Student: The target is a bacterial dihydrofolate reductase: MNILLIAAISADGRIAKSADQLANWTSKEDKRFFVSKTKEAGALIMGRKTYDTIGRPLPNRLNIIMSREADESKNIHGELEYTAKSPVEIIEELKARGFSSVVIGGGTSIYSLFLKEGLVTDLYLTVESILFGSGVPLVDNAPQLKLDLQTVEKIGEQSVLLHYKVTL

The starting minibinder is: SEKAENEREVRMLATLELIRELLKKGRITKEEADRFQKELHKAMDKPAPTFSIKVEGKELRFRLN

Computed backbone of the complex, before any changes:
């Protein structure tokens, strides 16, 4: 099963300048890649804080919202599922349901959780033309991992899309 | 078409991010941000070509197509 971590980062490797700032600095090209890739995968996992900034499930893909206080009465069959399950449990259930891939849509805690479990197979990183100088890291307390560079693509005029496979 | 639907989603995400930025900068209240988010969702469900909000007495207009 392909487990795709997708993130936009600043040139100095940050996903936000402050903990409560979302991806309002990312390019249109990054957003297009995210929308296209999550539809292709058919499933998207994100944290509750990230989901609340959108406030609706993204259509034509299963939206899985990780929350310690998951309320299943708010689920929408085939569209939106809240869960308190572990990453391993979520992935095993997606496999059993016939999914061959899933996107991990963040934030930092969700990225870190899947990396710590050794579940992530691919990283897709959009490097944006901005330096934050400080801010929220892509991951927090994740293991050292070796990456195998697959592609480097300039997208639009100011951004670079990197694809890595996780080798270890 | 799928490309047109994807572009609407991209524009929705960008508009939501701007609403959050306005809230963070104190130019709208949390109640206004929540209301604008709900109104945007309604505009997305109608194939509306634009979305508008009123901020500090001025209309801000966003393309959705």
């Amino acid at each position: 099963m392909n487990i795709l971590l997708i993130a936009a980062i600043s040139a100095d490797g940050r996903i936000a300048k402050s903990a409560d700032q979302l991806a309002n600095w990312t390019s249109k090209e990054d957003k297009r890649f995210f929308v296209s890739k999550t539809k292709e995968a058919g499933a998207l996992i994100m944290g509750r804080k990230t989901y609340d900034t959108i406030g609706r499930p993204l259509p034509n893909r299963l939206n899985i919202i990780m929350s310690r206080e998951a309320d299943e009465s708010k689920n929408i069959h085939g569209e939106l599922e809240y869960t308190a399950k572990s990453p391993v449990e979520i992935i095993e259930e997606l496999k059993a349901r016939g999914f061959s891939s899933v996107v991990i849509g963040g934030g930092t805690s969700i990225y870190s959780l899947f990396l710590k479990e050794g579940l992530v197979t691919d990283l897709y990183l959009t490097v944006e033309s901005i330096l934050f100088g400080s801010g929220v890291p892509l991951v927090d307390n994740a293991p050292q991992l070796k990456l195998d560079l697959q592609t480097v693509e300039k997208i639009g005029e100011q951004s670079v899309l990197l694809h890595y496979k996780v080798t270890l | 078409s799928e490309k047109a639907e994807n572009e609407r989603e991209v524009r929705m995400l960008a508009t939501l991010e701007l609403i959050r930025e306005l809230l963070k900068k104190g130019r709208i209240t949390k109640e206004e941000a929540d209301r604008f988010q709900k109104e945007l969702h309604k505009a997305m469900d109608k194939p509306a070509p634009t979305f508008s909000i009123k901020v500090e007495g001025k209309e801000l207009r966003f393309r959705l197509n």

Where do they meet?

Tutor: Binder helix 1 lies along target K31, R32, V35 and K39 and reaches target I54 and N24. Helix 2 meets target D52 through R56. All structures and binding outcomes here are computed rather than measured.

Student: Each step compares binder replacements with the baseline, the best design so far. What does E17N+H41E do?

Tutor: It is predicted to impair binding greatly. N17 gives up a salt bridge to target K31, hydrogen-bonding to the backbone of target T53 instead. E41 pairs with target R56, but histidine's backbone hydrogen bonds disappear, as does binder D45's salt bridge.

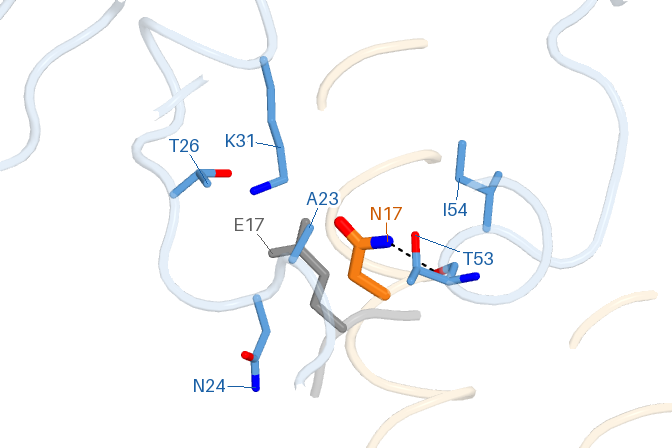
E17N near target N24, K31 and T53, with the old side chain gray, the new orange and target residues blue. Dashes in these pictures mark polar contacts in a single prediction; the text goes by what most predictions agree on, which may be fewer bonds.

Student: And N6H+E17F?

Tutor: Predicted affinity is much lower. H6 preserves the contacts with target V35 and K39. F17 rests against target K31 but cannot supply glutamate's salt bridge or hydrogen bond, a plausible cost.

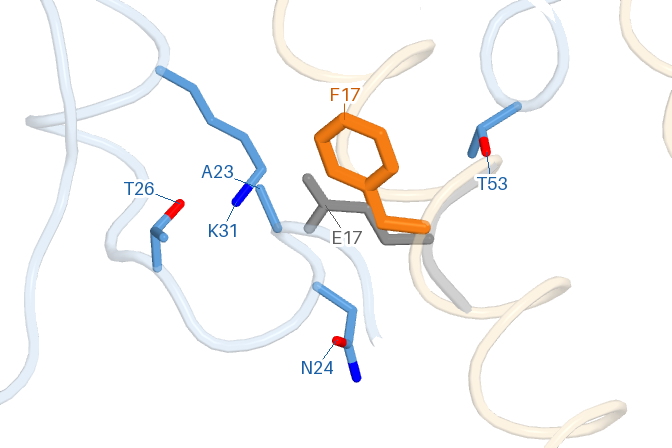
E17F near target A23, N24 and K31.

Student: What about K24L+Q37R?

Tutor: Predicted affinity is about unchanged. L24 trades a hydrogen bond to target Q21 for packing, while R37 loses glutamine's bonds to the target backbone at D52 and T53. Those bonds seem dispensable here.

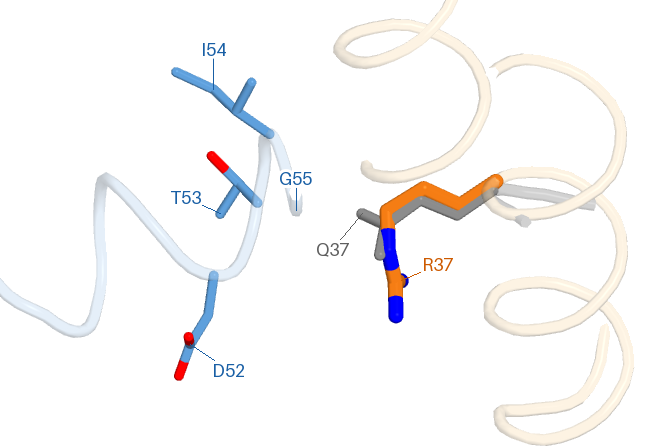
Q37R beside target D52 through G55.

Student: How does M12E+D45W fare?

Tutor: It is predicted to impair binding severely. E12 gains a salt bridge to target R56, but W45 loses one and finds no stable contact. Binder E17, Q37 and H41 each also lose a hydrogen bond to the target backbone.

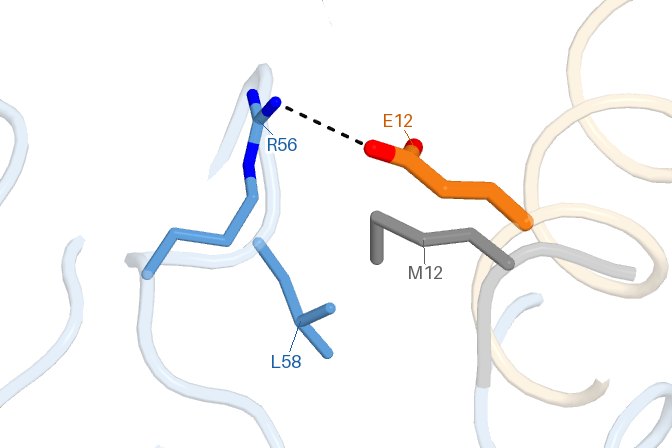
M12E near target R56 and L58.

Student: And K24P+D45W?

Tutor: Predicted affinity is lower. The hydrogen bond to target Q21 and salt bridge to target R56 both go, and binder H41 loses part of its hold. Proline may also strain helix 1.

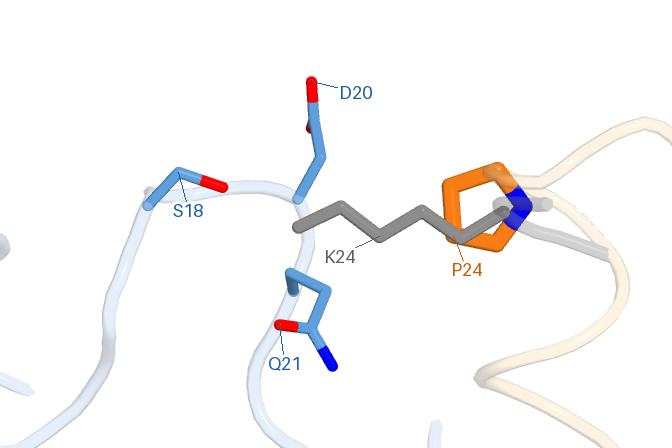
K24P near target D20 and Q21.

Student: What happens with N6I+L13K?

Tutor: Predicted affinity is far lower, and no reliable pose emerges. Isoleucine cannot repeat N6's hydrogen bond to target K39. Lysine puts a positive charge where L13 nestles against target K31 and I54, probably a poor match.

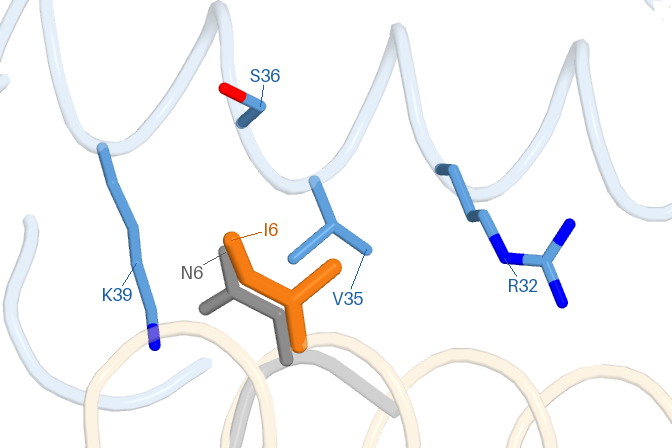
N6I overlaid on the earlier pose, near target V35 and K39.

Student: And E9I+M12R?

Tutor: This pair is predicted to impair binding. I9 still touches target V35 and P59 but loses the salt bridges to target K39 and R61, while R12 only grazes the target. New bridges from binder E2 and E5 to target K39 apparently cannot compensate.

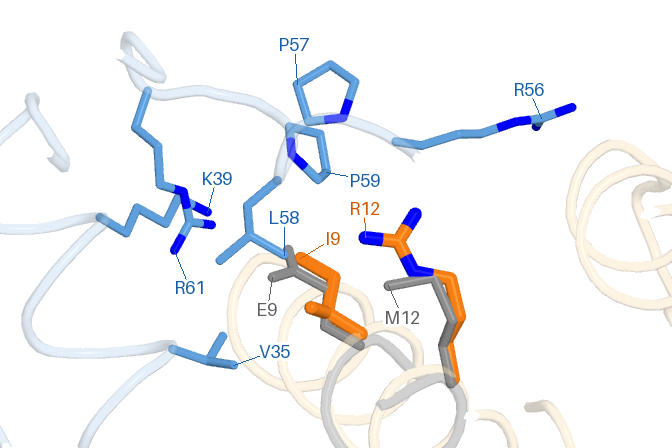
E9I+M12R near target K39, R56, P59 and R61.

Student: What does V10E+K24Q give?

Tutor: About the same predicted affinity. E10 keeps valine's contacts with target R32 and V35, though not K31, and Q24 rests against target Q21. Despite its basic neighbours, the new glutamate forms no salt bridge, and binder E7 loses its own.

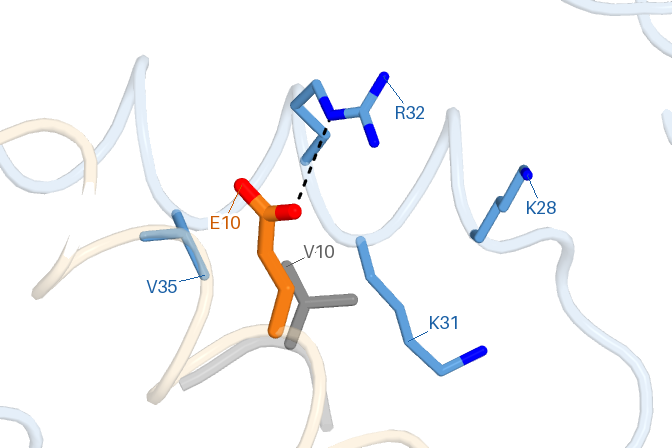
V10E among target K28, K31, R32 and V35.

Student: And E5F+E9R?

Tutor: They are predicted to impair binding greatly, leaving the pose uncertain. Baseline E5 hardly reaches the target, whereas E9 pairs with target K39 and R61. Arginine there would plausibly repel both.

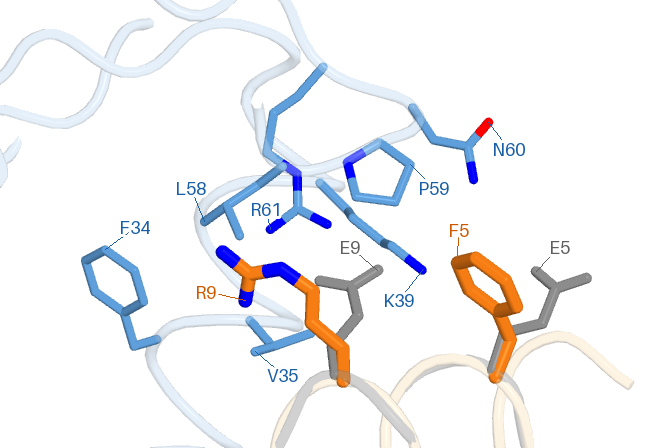
E5F+E9R overlaid on the earlier pose, near target K39, N60 and R61.

Student: How about E17S+M44G?

Tutor: Predicted binding hardly changes. S17 loses the bridge to target K31 but hydrogen-bonds to the backbone of target A23. G44 removes only a glancing contact with target R56. The salt bridge at position 17 therefore seems optional.

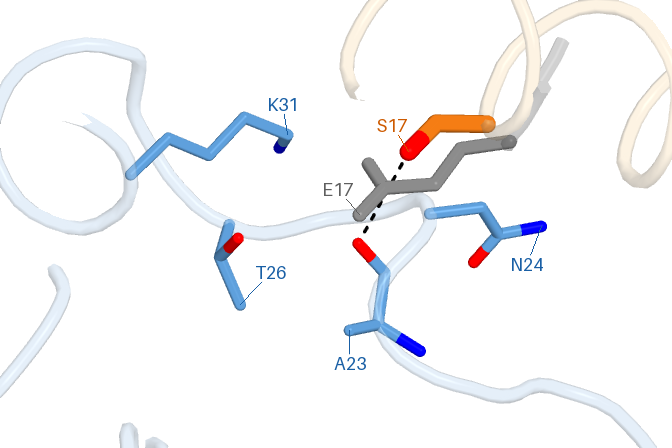
E17S near target A23, N24 and K31.

Student: And V10T+R11N?

Tutor: Predicted affinity is higher, and this becomes the baseline. T10 lies against target K28, K31 and R32, leaving V35. N11 hydrogen-bonds to target K28, whereas R11 has no lasting contact. Binder E7 and E5 gain salt bridges to target K28 and K39 respectively. Removing arginine's charge may let target K28 approach, but neither replacement is tested alone.

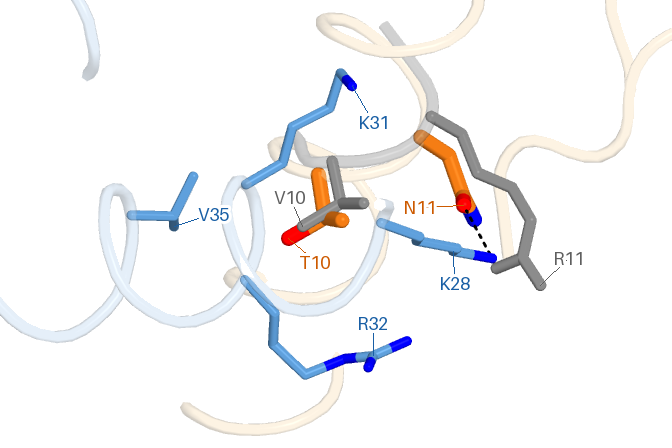
V10T+R11N near target K28, K31 and R32.

Student: From there, what does N6D+L13V do?

Tutor: It is predicted to impair binding sharply. D6 turns a hydrogen bond with target K39 into a salt bridge, but the shorter V13 no longer reaches target I54. The lost hydrophobic contact may outweigh the new charge pair.

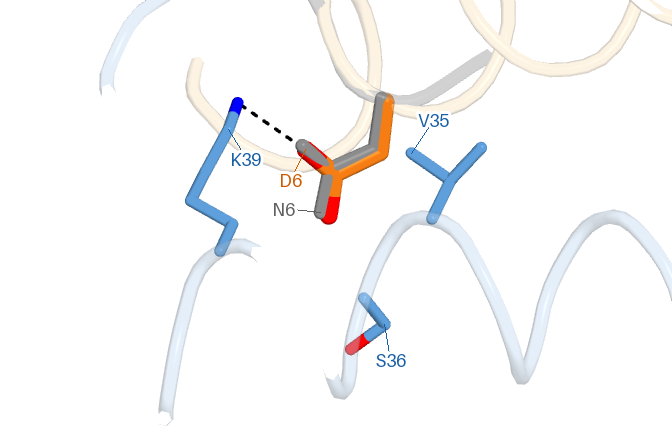
N6D near target V35, S36 and K39.

Student: And E7N+E17Q?

Tutor: Predicted affinity stays about level. N7 loses the bridges to target K28 and R32. Q17 exchanges its bridge for hydrogen bonds to target K31 and the target backbone at W25 and T26, which may offset the losses.

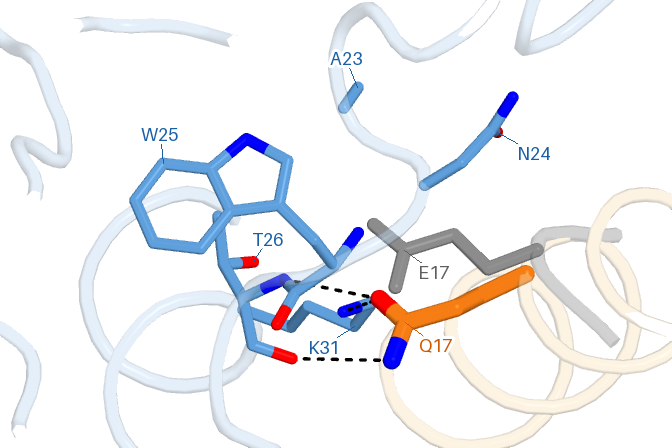
E17Q near target W25, T26 and K31.

Student: What about E9R+L13E?

Tutor: Predicted affinity is much lower, with no dependable pose. R9 reverses the charge facing target K39 and R61, and E13 puts a carboxylate where leucine meets target I54. Either could be responsible.

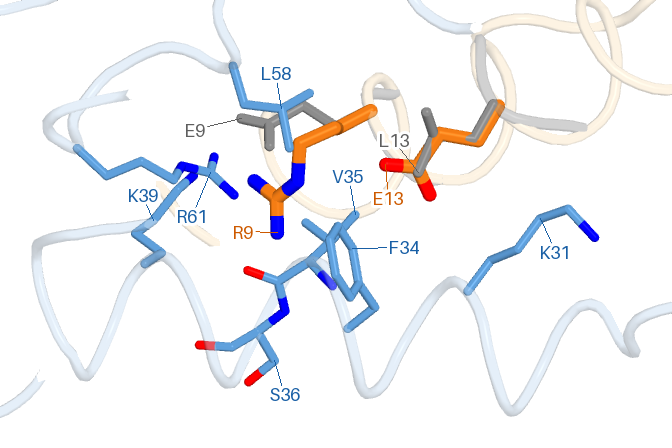
E9R+L13E overlaid on the earlier pose, near target K31, K39 and R61.

Student: And E7D+H41R?

Tutor: This step is predicted to impair binding greatly. The shorter D7 loses both salt bridges. R41 forfeits histidine's hydrogen bonds to target I54 and R56 and brings positive charge beside the latter. Since the E7N variant tolerates losing those bridges, position 41 is the likelier cause.

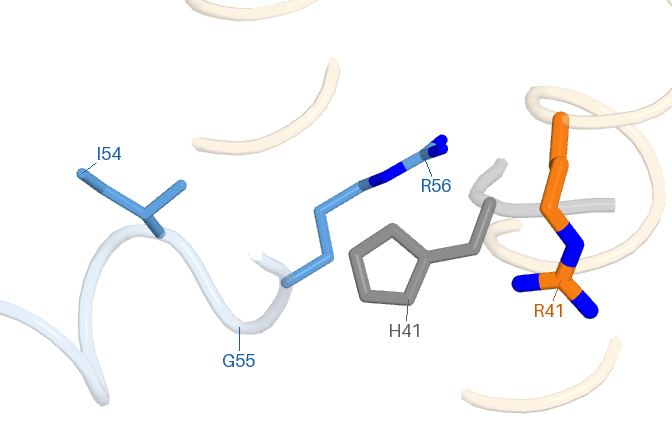
H41R beside target I54, G55 and R56.

Student: How does E5M+R20I fare?

Tutor: Predicted affinity is lower. M5 cannot form the bridge to target K39, and I20 still touches target T53 but loses the hydrogen bond to its backbone. Binder Q37 gains backbone bonds nearby, apparently too little to compensate.

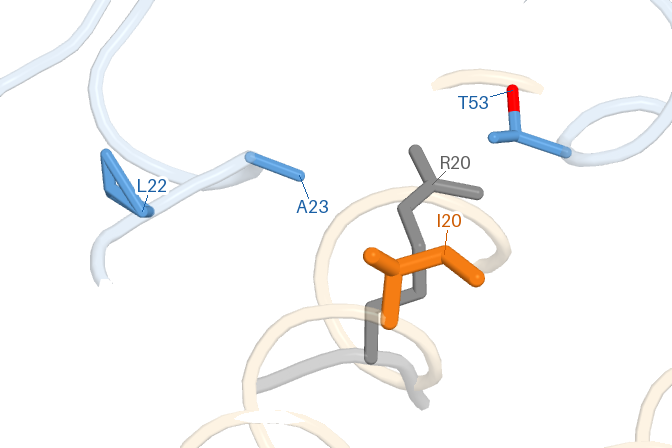
R20I near target L22, A23 and T53.

Student: And L18V+K24S?

Tutor: The pair is predicted to improve binding and joins the baseline. V18 loses a faint contact with target N24, and S24 only brushes target Q21, where lysine packs. Binder Q37 gains hydrogen bonds to the target backbone at D52 and I54. The replacements' own contacts do not explain the gain.

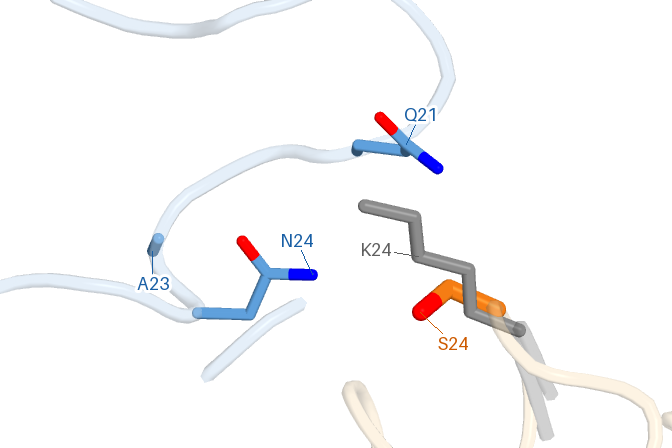
K24S near target Q21, A23 and N24.

Student: What does L13E+S24N do?

Tutor: Predicted affinity is far lower, and the pose is unresolved. Binder position 24 accepts several side chains, so suspicion falls on charging position 13, where leucine contacts target K31 and I54.

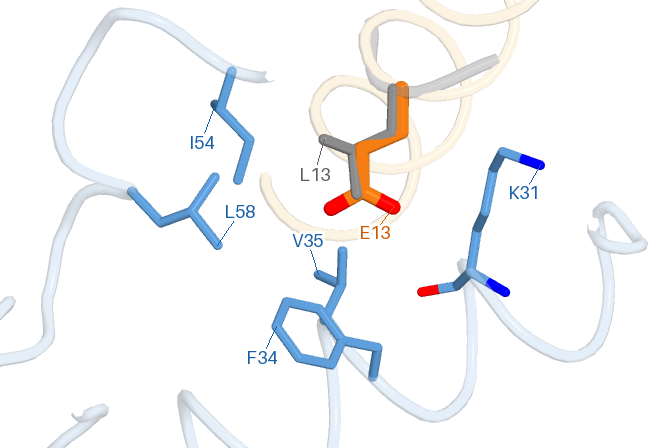
L13E overlaid on the earlier pose, near target K31, F34 and I54.

Student: And E2Q+M44N?

Tutor: They are predicted to impair binding. Q2 mostly loses contact with target K39, perhaps for lack of negative charge, and N44 no longer grazes target R56. Binder M12, L13 and E17 each lose a contact too.

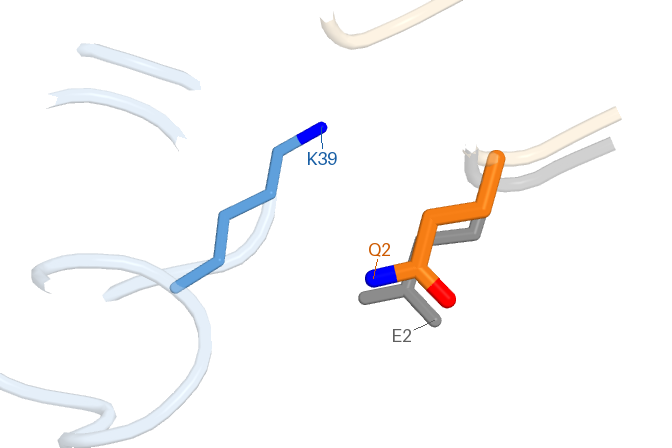
E2Q beside target K39.

Student: Which design is best overall?

Tutor: The one carrying V10T+R11N+L18V+K24S. Its predicted affinity is much higher than at the start, and its interface is modelled confidently: SEKAENERETNMLATLEVIRELLSKGRITKEEADRFQKELHKAMDKPAPTFSIKVEGKELRFRLN

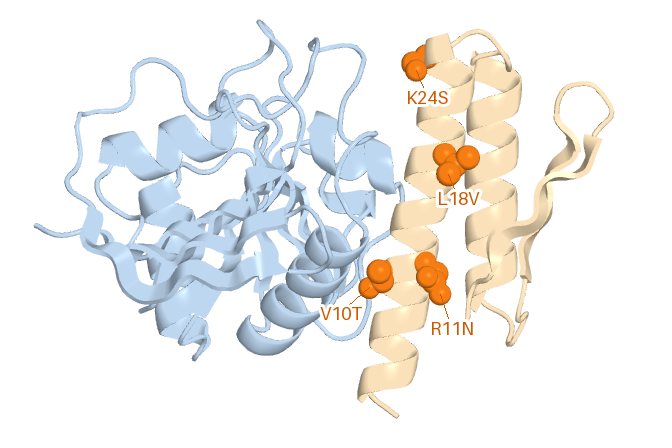
The final complex, with the target pale blue, the binder pale orange and the replaced side chains as orange spheres.

Student: So what does this target want from a binder?

Tutor: The predictions favor three apparent anchors: glutamate at 9 for target K39 and R61, hydrophobic leucine at 13 reaching target I54, and histidine at 41 hydrogen-bonding along target I54 to R56. Around them, they favor acidic side chains at 2, 5 and 45, small neutral polar ones at 10 and 11 near target K28, and arginine at 20. Position 17 accepts glutamate, glutamine or serine, and the smaller pair at 18 and 24 scores well.

They disfavor positive charge at 9 or 41, glutamate at 41, a charged or shortened residue at 13, asparagine or phenylalanine at 17, proline at 24 and tryptophan at 45. Because every step pairs two replacements, these individual preferences remain inferences.